# Fitting a minibinder to a GrpB family protein

A surface that mixes greasy side chains, charges and backbone polar groups poses an awkward chemical problem: covering nonpolar atoms is rewarded, but any polar group stripped of water needs a new partner. A 73-residue minibinder faced this problem on a GrpB family protein, across a site built from strands, helices and loops.

Target sequence: MSNPGRVELRARGQLFSDAGVKSPIIDLLVGVQSLAEAKSTCLEPLRALRYTYIPEYEAWLPGELFFRKGIPGPWTHHVHAMEPSNPRWQDFLLFRDYLRSHPETASAYGSLKKSLALAFGDDIKGFRNAKHAFVTTVTAKARSELGTG

Starting binder: MKFFDLEGKSREELEPLLDELKKKVESAKSPKERFRYIIELLIASVLVFRGEEGDLEIRDPNGGFRIIIFFER

Here is the predicted structure of the unmutated complex.
């Protein structure tokens, strides 16, 4: 095996991040060079760490693998794995950055998620579809604010 | 099916583990083993930095991973 470069941890601080109404869900965005190789290598290790692979998610959003750690308890983790060349990679980051700089929008999103959780329960597809317009609109606003010509 | 017992550990106990896991990723002998250690590093990092606002980036360019952790949305 070649001697690879160092694994890096980078912390990115925030100056004024206020989510208002906080969600206990931790979202993990994982960039992989090859989604096919990631799919063949990540299912067993993630299952051993009690993440559930949701194969239907890939059918809904080609190019993204989705896992959730659902347990009875106070917190939940969602894993979104994709190649960074996937347009959703940058959109995910734009959405996050917009919410950090727009607390009223972050509060609206938190309220929307609470309402949709009550309405859809375990219906992951319904939940995702119902929030899609909000996410798309905010992401478009975020892209417009960065002004790429 | 062995599971790391990370959730009961303090920050002072977890921080040296992050360094150990980084080394295990760098010395892994297969892509599957490397991915396992990357995921373990991810979980330990979430526990160390839980409750902080912001993101944490884990980069492993030779293993083909770039992980960004959002602690709040």
């Amino acid at each position: 095996m070649s001697n690879p470069g160092r694994v890096e941890l980078r912390a990115r601080g925030q100056l004024f991040s206020d989510a208002g109404v906080k969600s206990p869900i931790i979202d993990l965005l994982v960039g992989v060079q090859s989604l096919a190789e990631a799919k063949s290598t990540c299912l067993e290790p993630l299952r051993a760490l009690r993440y559930t692979y949701i194969p239907e998610y890939e059918a809904w959003l080609p190019g993204e693998l989705f896992f959730r750690k659902g347990i009875p308890g106070p917190w939940t983790h969602h894993v979104h794995a994709m190649e960074p060349s996937n347009p959703r990679w940058q959109d995910f980051l734009l959405f996050r950055d917009y919410l950090r700089s727009h607390p009223e929008t972050a509060s609206a999103y938190g309220s929307l998620k609470k309402s949709l959780a009550l309405a859809f329960g375990d219906d992951i597809k319904g939940f995702r579809n119902a929030k899609h317009a909000f996410v798309t609109t905010v992401t478009a606003k975020a892209r417009s604010e960065l002004g790429t010509g | 099916m062995k599971f790391f017992d990370l959730e009961g550990k303090s920050r002072e106990e977890l921080e040296p583990l992050l360094d150990e896991l980084k080394k295990k990723v760098e010395s892994a002998k297969s892509p599957k083993e490397r991915f396992r250690y990357i995921i373990e590093l991810l979980i330990a990092s979430v526990l160390v930095f839980r409750g902080e606002e912001g993101d944490l980036e884990i980069r492993d360019p030779n293993g083909g991973f770039r992980i960004i952790i959002f602690f709040e949305r």

All structures here were modeled, so every effect on binding should be read as a prediction. The starting binder, which had no reliable docking arrangement, served as the current lead until a mutant outperformed it.

## The binder's strands and neighboring positions

The K29F, R36K, F70R mutant was predicted to bind less well. Neither it nor the start docked convincingly, so contacts could not explain the difference.

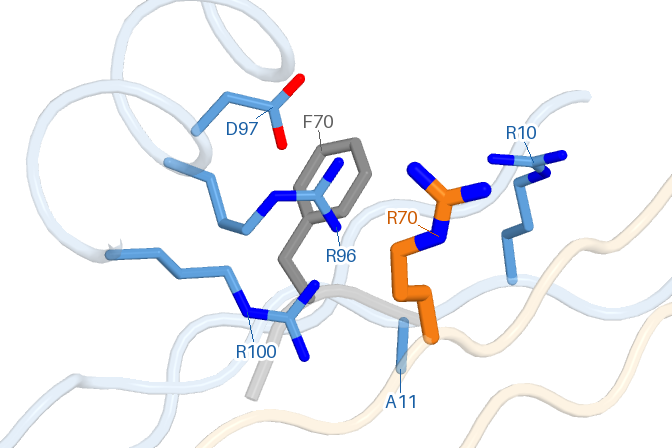
F70R near target Arg96, Asp97 and Arg100, with the old binder laid onto the new pose; in close-ups, old side chains are gray, new ones orange and target residues blue. Here and below, any dashes link polar atoms that lie close in one sampled model; the description keeps to bonds found in a majority of the models.

The A28L, R59Y form gripped the target about as tightly in the model and was not kept. Binder Leu28 found no lasting partner, while Tyr59 lay against target Glu8 and formed a backbone hydrogen bond with it, a link that needs no particular side chain.

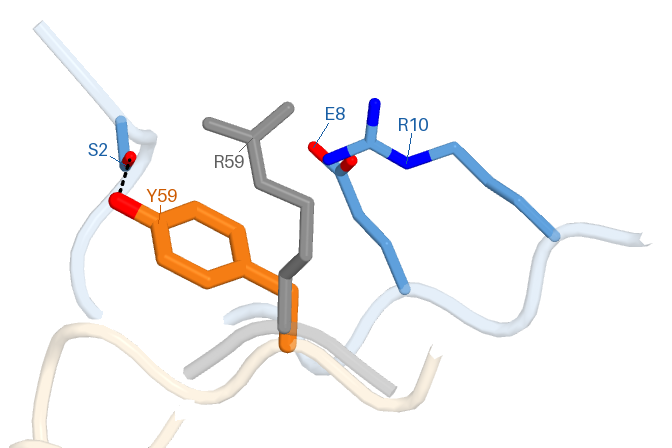
R59Y with target Ser2, Glu8 and Arg10.

With G64P and F70Y, binding was expected to be comparable, and the start remained the current lead. Binder Pro64 grazed target Gln33 and Glu37, and Tyr70 rested on target Ile26 and Leu28, without a net gain.

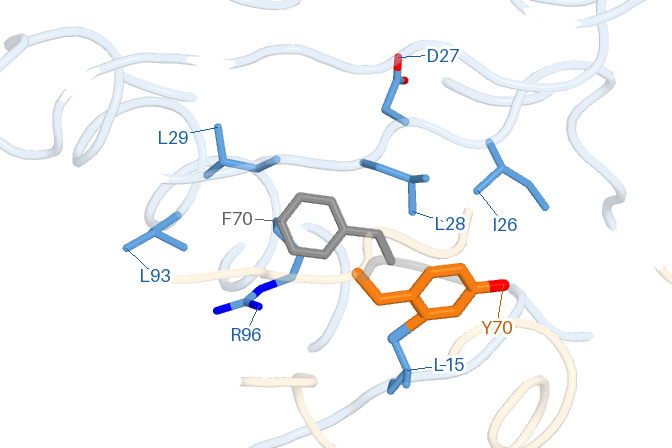
F70Y with target Ile26, Asp27, Leu28 and Arg96.

The E53D, R66L mutant was predicted to bind better and became the current lead. In the pose that emerged, binder Leu66 formed a backbone hydrogen bond with target Gly31 and leaned on target Trp89, whose broad ring suits a nonpolar neighbor. Binder Asp53 only brushed target Gln14. Neither mutation could be credited alone.

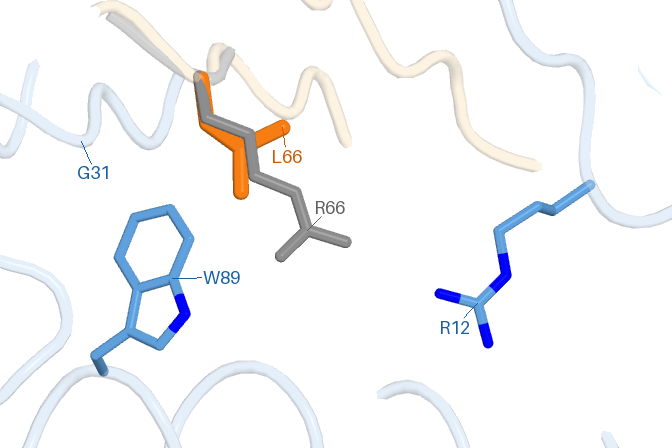
R66L with target Arg12, Gly31 and Trp89.

Under K22D and R73K, predicted affinity went down. Binder Lys22 had lightly touched target Val7 and Leu9, and Arg73 target Arg100 and Ala106. Such faint contacts hardly explained why the mutant no longer docked reliably.

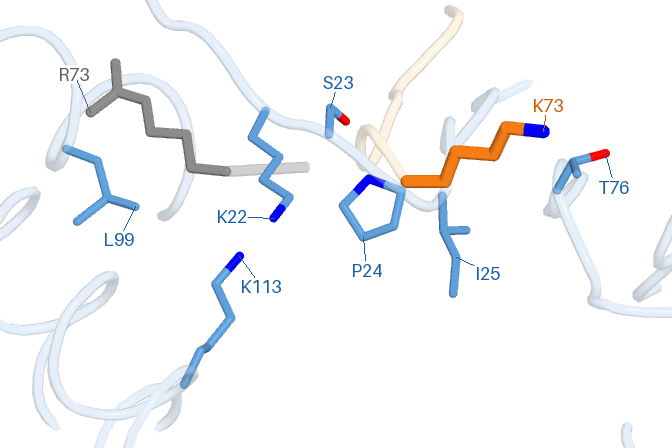
R73K near target Pro24, Ile25, Leu99 and Lys113, with the mutant laid onto the earlier pose.

## The binder's third helix and strand edges

The computed effect of F4A with L41E was unfavorable, and the pose became uncertain. Binder Phe4 had made no steady target contact, while Leu41 had skimmed target Val7. A carboxylate may have suited that nonpolar spot poorly, or removing the phenyl ring may have loosened the binder's fold.

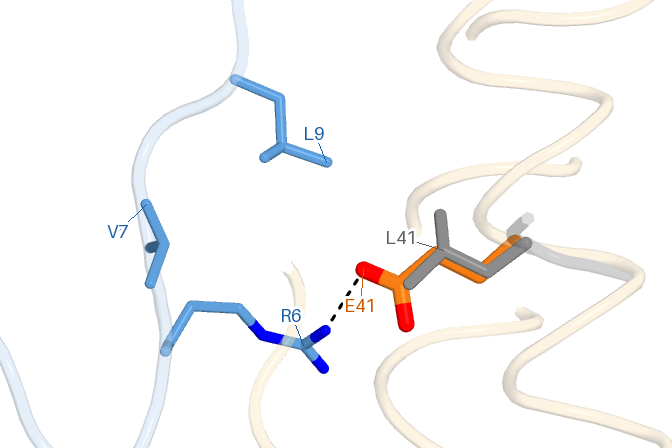
L41E with target Arg6, Val7 and Leu9.

The I43E, I58V, F70Y form gripped more tightly in the model and became the current lead. Binder Ile43 had only grazed target Leu49 and Tyr51, whereas Glu43 hydrogen-bonded to Tyr51 and formed a salt bridge with target Lys69, which binder Glu7 gave up. Two polar partners plausibly repaid the cost of dehydrating the carboxylate.

The smaller binder Val58 loosened its hold on target Leu9. Binder Tyr70 kept the backbone bond to target Asp27 and packing on Asp27 and Arg96, but left target Leu29 and Phe92. Glu43 offered the clearest explanation, though it was not tested alone.

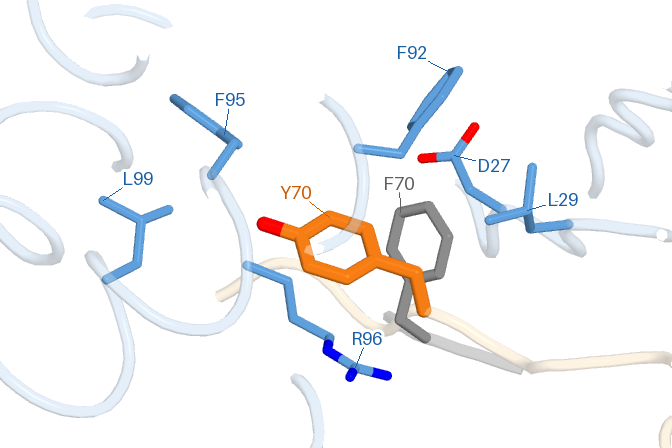
F70Y with target Asp27, Leu29, Phe92 and Arg96.

With E52M and G54S, binding was expected to be comparable, so neither was retained. The backbone hydrogen bond to target Leu15 passed from binder position 54 to 52, apparently an even trade.

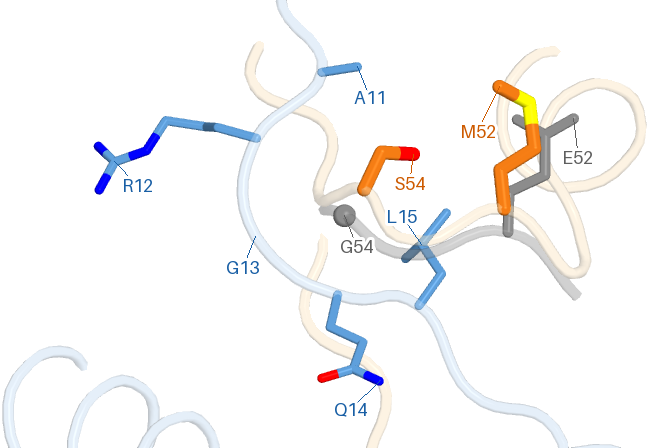
G54S and E52M with target Ala11 through Leu15.

The D53E, F65R, Y70F mutant was predicted to bind worse, and its pose shifted. Binder Phe65 had packed on target Val32 and Thr41, but Arg65 made only glancing contacts, as might be expected of a charge replacing a ring on a largely nonpolar patch. Binder Glu53 also left target Gln14, and Phe70 lost the backbone bond to target Asp27, so the cause was unresolved.

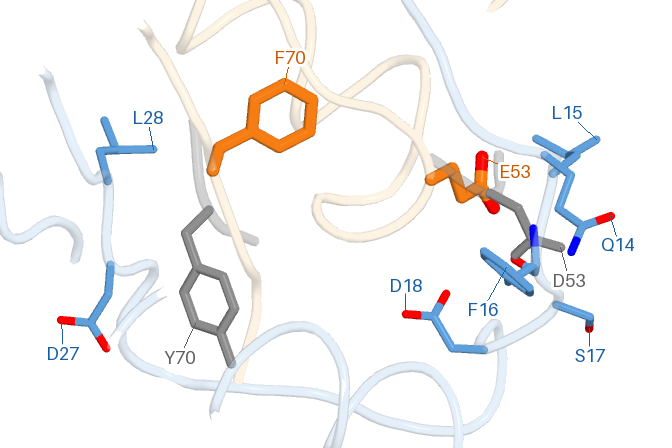
Y70F and D53E with target Gln14, Leu15, Phe16, Asp27 and Leu28.

Under P31E and R73P, predicted affinity held steady, and the current lead stood. Both binder positions touched the target only lightly before and after, 31 near target Thr41 and 73 near target Lys113. The pose shifted, exchanging contacts elsewhere.

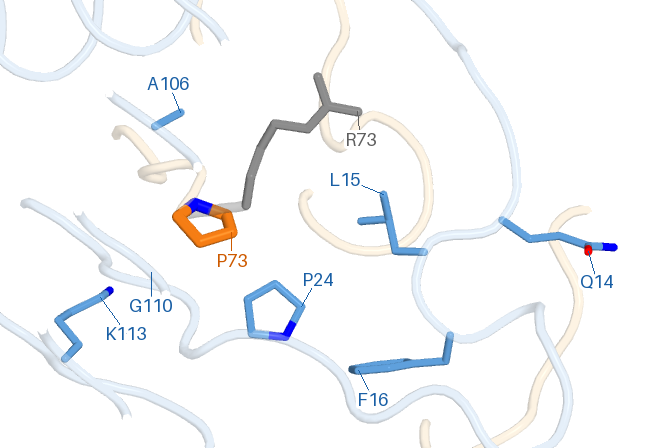
R73P with target Phe16, Ala106, Gly110 and Lys113.

The computed effect of E43K with F65Q was strongly unfavorable, and no dependable pose remained. Charge reversal at binder position 43 would put a lysine beside target Lys69 and forfeit the acid's bond to target Tyr51. Glutamine at 65 removed the ring that had covered target Val32 and Thr41. Either or both could have caused the large drop.

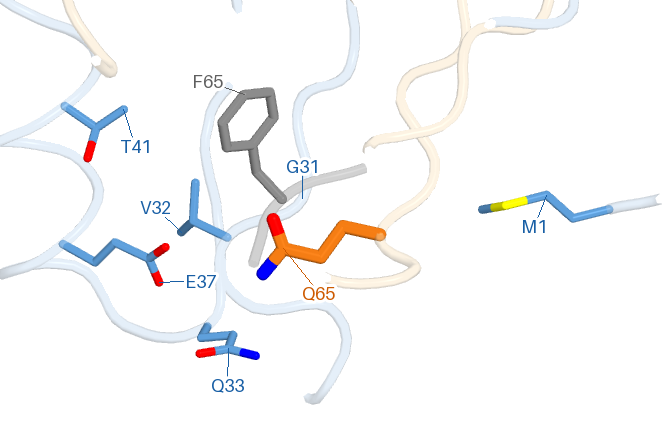
F65Q near target Val32, Gln33 and Thr41, with the mutant laid onto the earlier pose.

The L18V, L66R, I69V form gripped more tightly in the model and became the current lead. Binder position 18 stayed out of contact, and Val69 packed on target Leu28 as isoleucine had. The restored binder Arg66 kept both the backbone bond to target Gly31 and the packing on Trp89, so leucine was not required; arginine can also lie along an aromatic ring. The gain may have arisen elsewhere, since binder Arg34 reached the backbone of target Gly5, and Ile39 and Val58 settled on target Tyr51 and Val7, respectively.

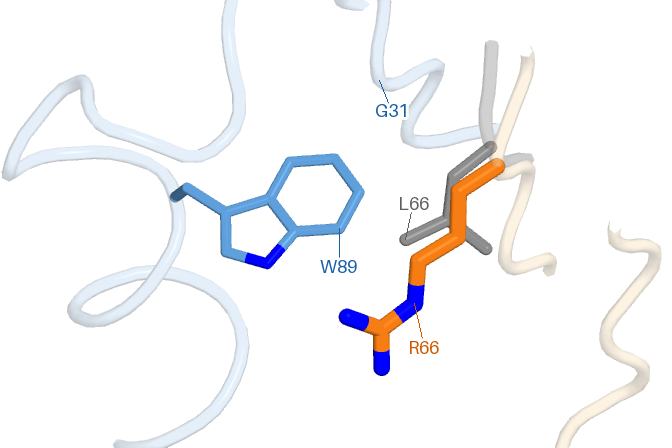
L66R with target Gly31 and Trp89.

## The target's N-terminal loop and helical face

With N62R and F71P, binding was expected to improve, and this mutant became the current lead. Binder Asn62 had scarcely reached target Gly5, whereas the longer Arg62 packed there and hydrogen-bonded to its backbone. Binder Pro71 gave up phenylalanine's packing on target Ile26. However, binder Arg59 gained a backbone bond to target Glu8, and binder Glu72 moved away from the like charge of target Asp27, either of which may have helped.

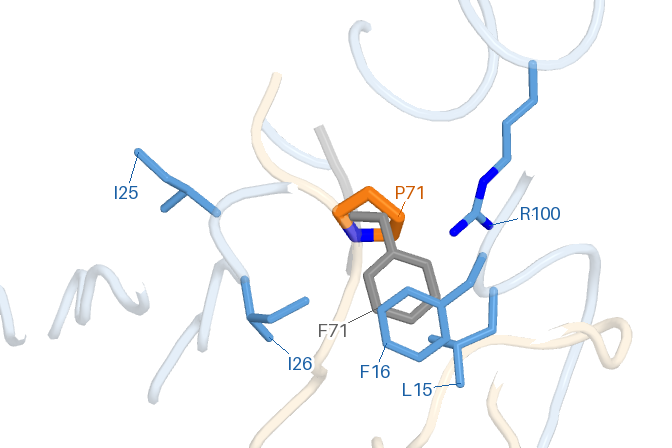
F71P with target Phe16, Ile25, Ile26 and Arg100.

The F3L, R36F mutant was predicted to bind better and became the current lead. Binder Arg36 had packed only on target Leu49, while Phe36 covered target Pro45, Ala48 and Leu49, a nonpolar helical face well suited to an uncharged ring. This plausibly drove the gain, though the accompanying mutation was not separated from it. Binder Leu3 lost phenylalanine's contact with target His77, and binder Glu72 again approached target Asp27.

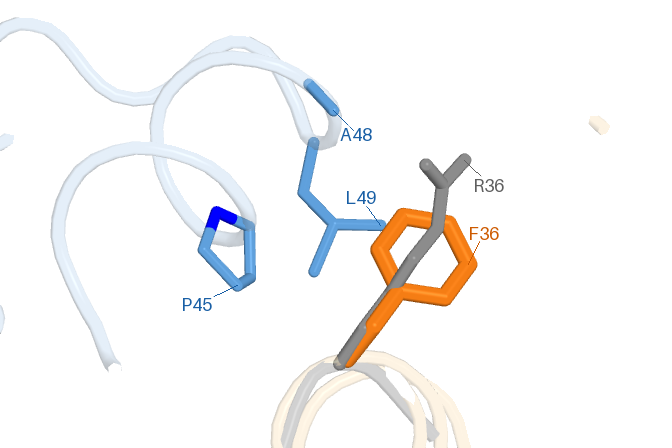
R36F with target Pro45, Ala48 and Leu49.

## The binder's tail and the rim of the interface

Under L56V and R73P, predicted affinity held steady, and neither was adopted. Binder Val56 packed on target Leu9 in place of Ala11 and Leu15. Binder Pro73 lost target Arg100 but kept the packing on Leu99 and the backbone bond to Lys113, suggesting that arginine was dispensable here.

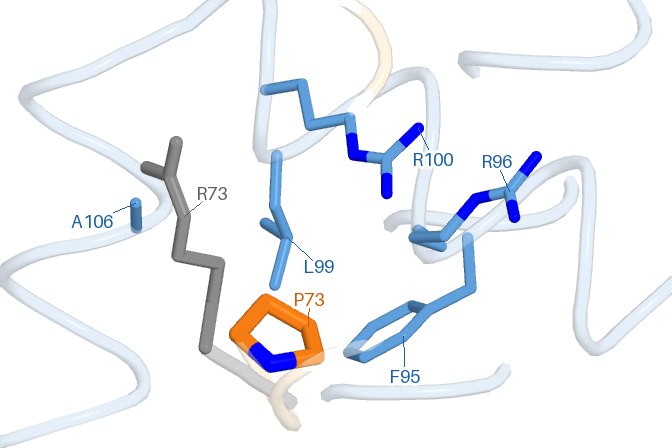
R73P with target Arg96, Leu99, Arg100 and Ala106.

The computed effect of V46I, L56V and R73P together was unfavorable. Because the last two had been neutral as a pair, V46I made the difference in this background. Binder Val46 had packed on target Leu15 and Ile26, but Ile46 retained only Ile26, and binder positions 56 and 73 lost their firm contacts. The extra methylene may have crowded a snug site.

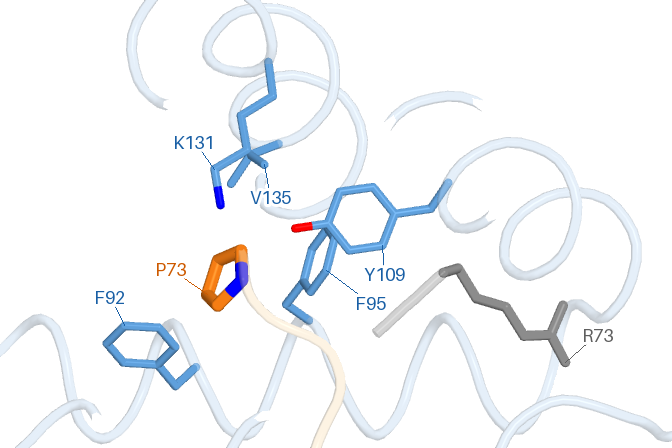
R73P near target Phe95, Tyr109 and Lys131, with the old binder laid onto the new pose.

The P31E, R73P form, remade on the current lead, gripped less tightly in the model. Binder Glu31 packed on target Thr41, which proline had only brushed, but Pro73 lost the hold on target Leu99, Arg100 and Lys113. Binder Phe65 also left target Cys42. The same pair had been neutral earlier, so its effect depended on the surrounding sequence.

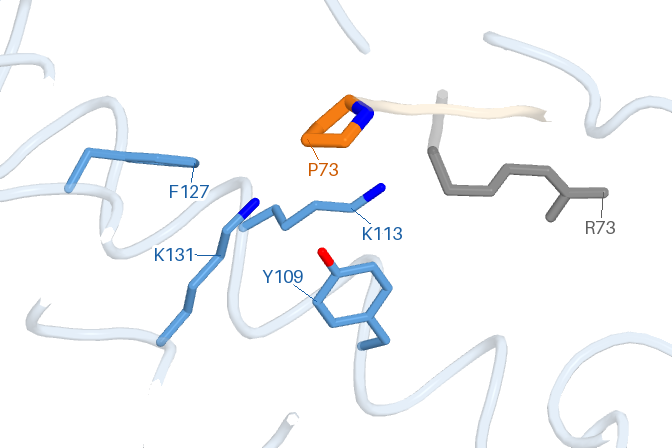
R73P near target Tyr109, Lys113 and Phe127, with the old binder laid onto the new pose.

With L6I and P31E, binding was expected to be poorer. Binder position 6 remained out of contact, while Glu31 gained a hydrogen bond to target Thr41. Meanwhile, binder Arg59 lost its backbone bond to target Glu8, and Phe65 again left target Cys42. One added bond apparently did not offset disturbances elsewhere.

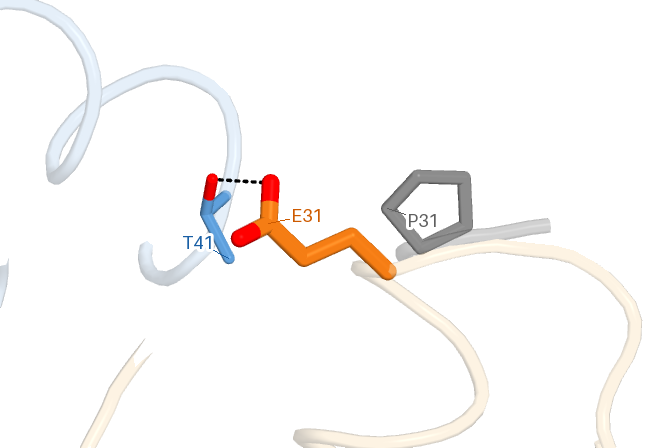
P31E with target Thr41.

## The assembled interface

The best design was the lead established by F3L and R36F. It docked with confidence and was predicted to bind far better than the start. It also carried L18V, I43E, E53D, I58V, N62R, I69V, F70Y and F71P, with position 66 back at arginine.

Final binder: MKLFDLEGKSREELEPLVDELKKKVESAKSPKERFFYIIELLEASVLVFRGEDGDLEVRDPRGGFRIIVYPER

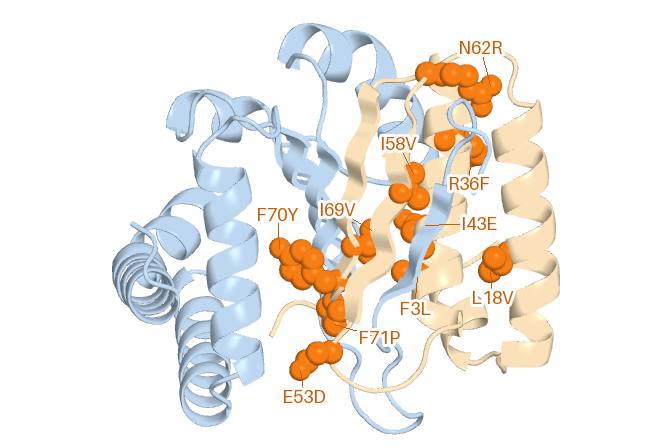
The final complex, with the target pale blue, the binder pale orange and side chains differing from the start as orange spheres.

The predictions favored a binder that paired backbones along two target stretches: binder residues 51 to 59 with target Glu8 to Phe16, and binder residues 66 to 72 with target Ile25 to Gly31. Nonpolar side chains filled in around these strands. Binder Phe35, Phe36 and Ile39 covered the target helix from Cys42 to Leu49, Phe65 lay on target Val32, Thr41 and Cys42, and the compact Val46 fitted against target Leu15 and Ile26. Either leucine or arginine served at binder position 66, against target Trp89.

Charges were favored where they had partners: an acid at binder position 43 for target Tyr51 and Lys69, binder Asp53 and Asp55 for target Arg100, with Asp55 also reaching target Arg96, and a long donor at binder position 62 for the backbone of target Gly5. The models argued against extra bulk at binder position 46. Less conclusively, since other mutations accompanied them, they also disfavored a positive charge at 43, polar replacements at 41 or 65, and glutamate at 31 once the interface was well packed.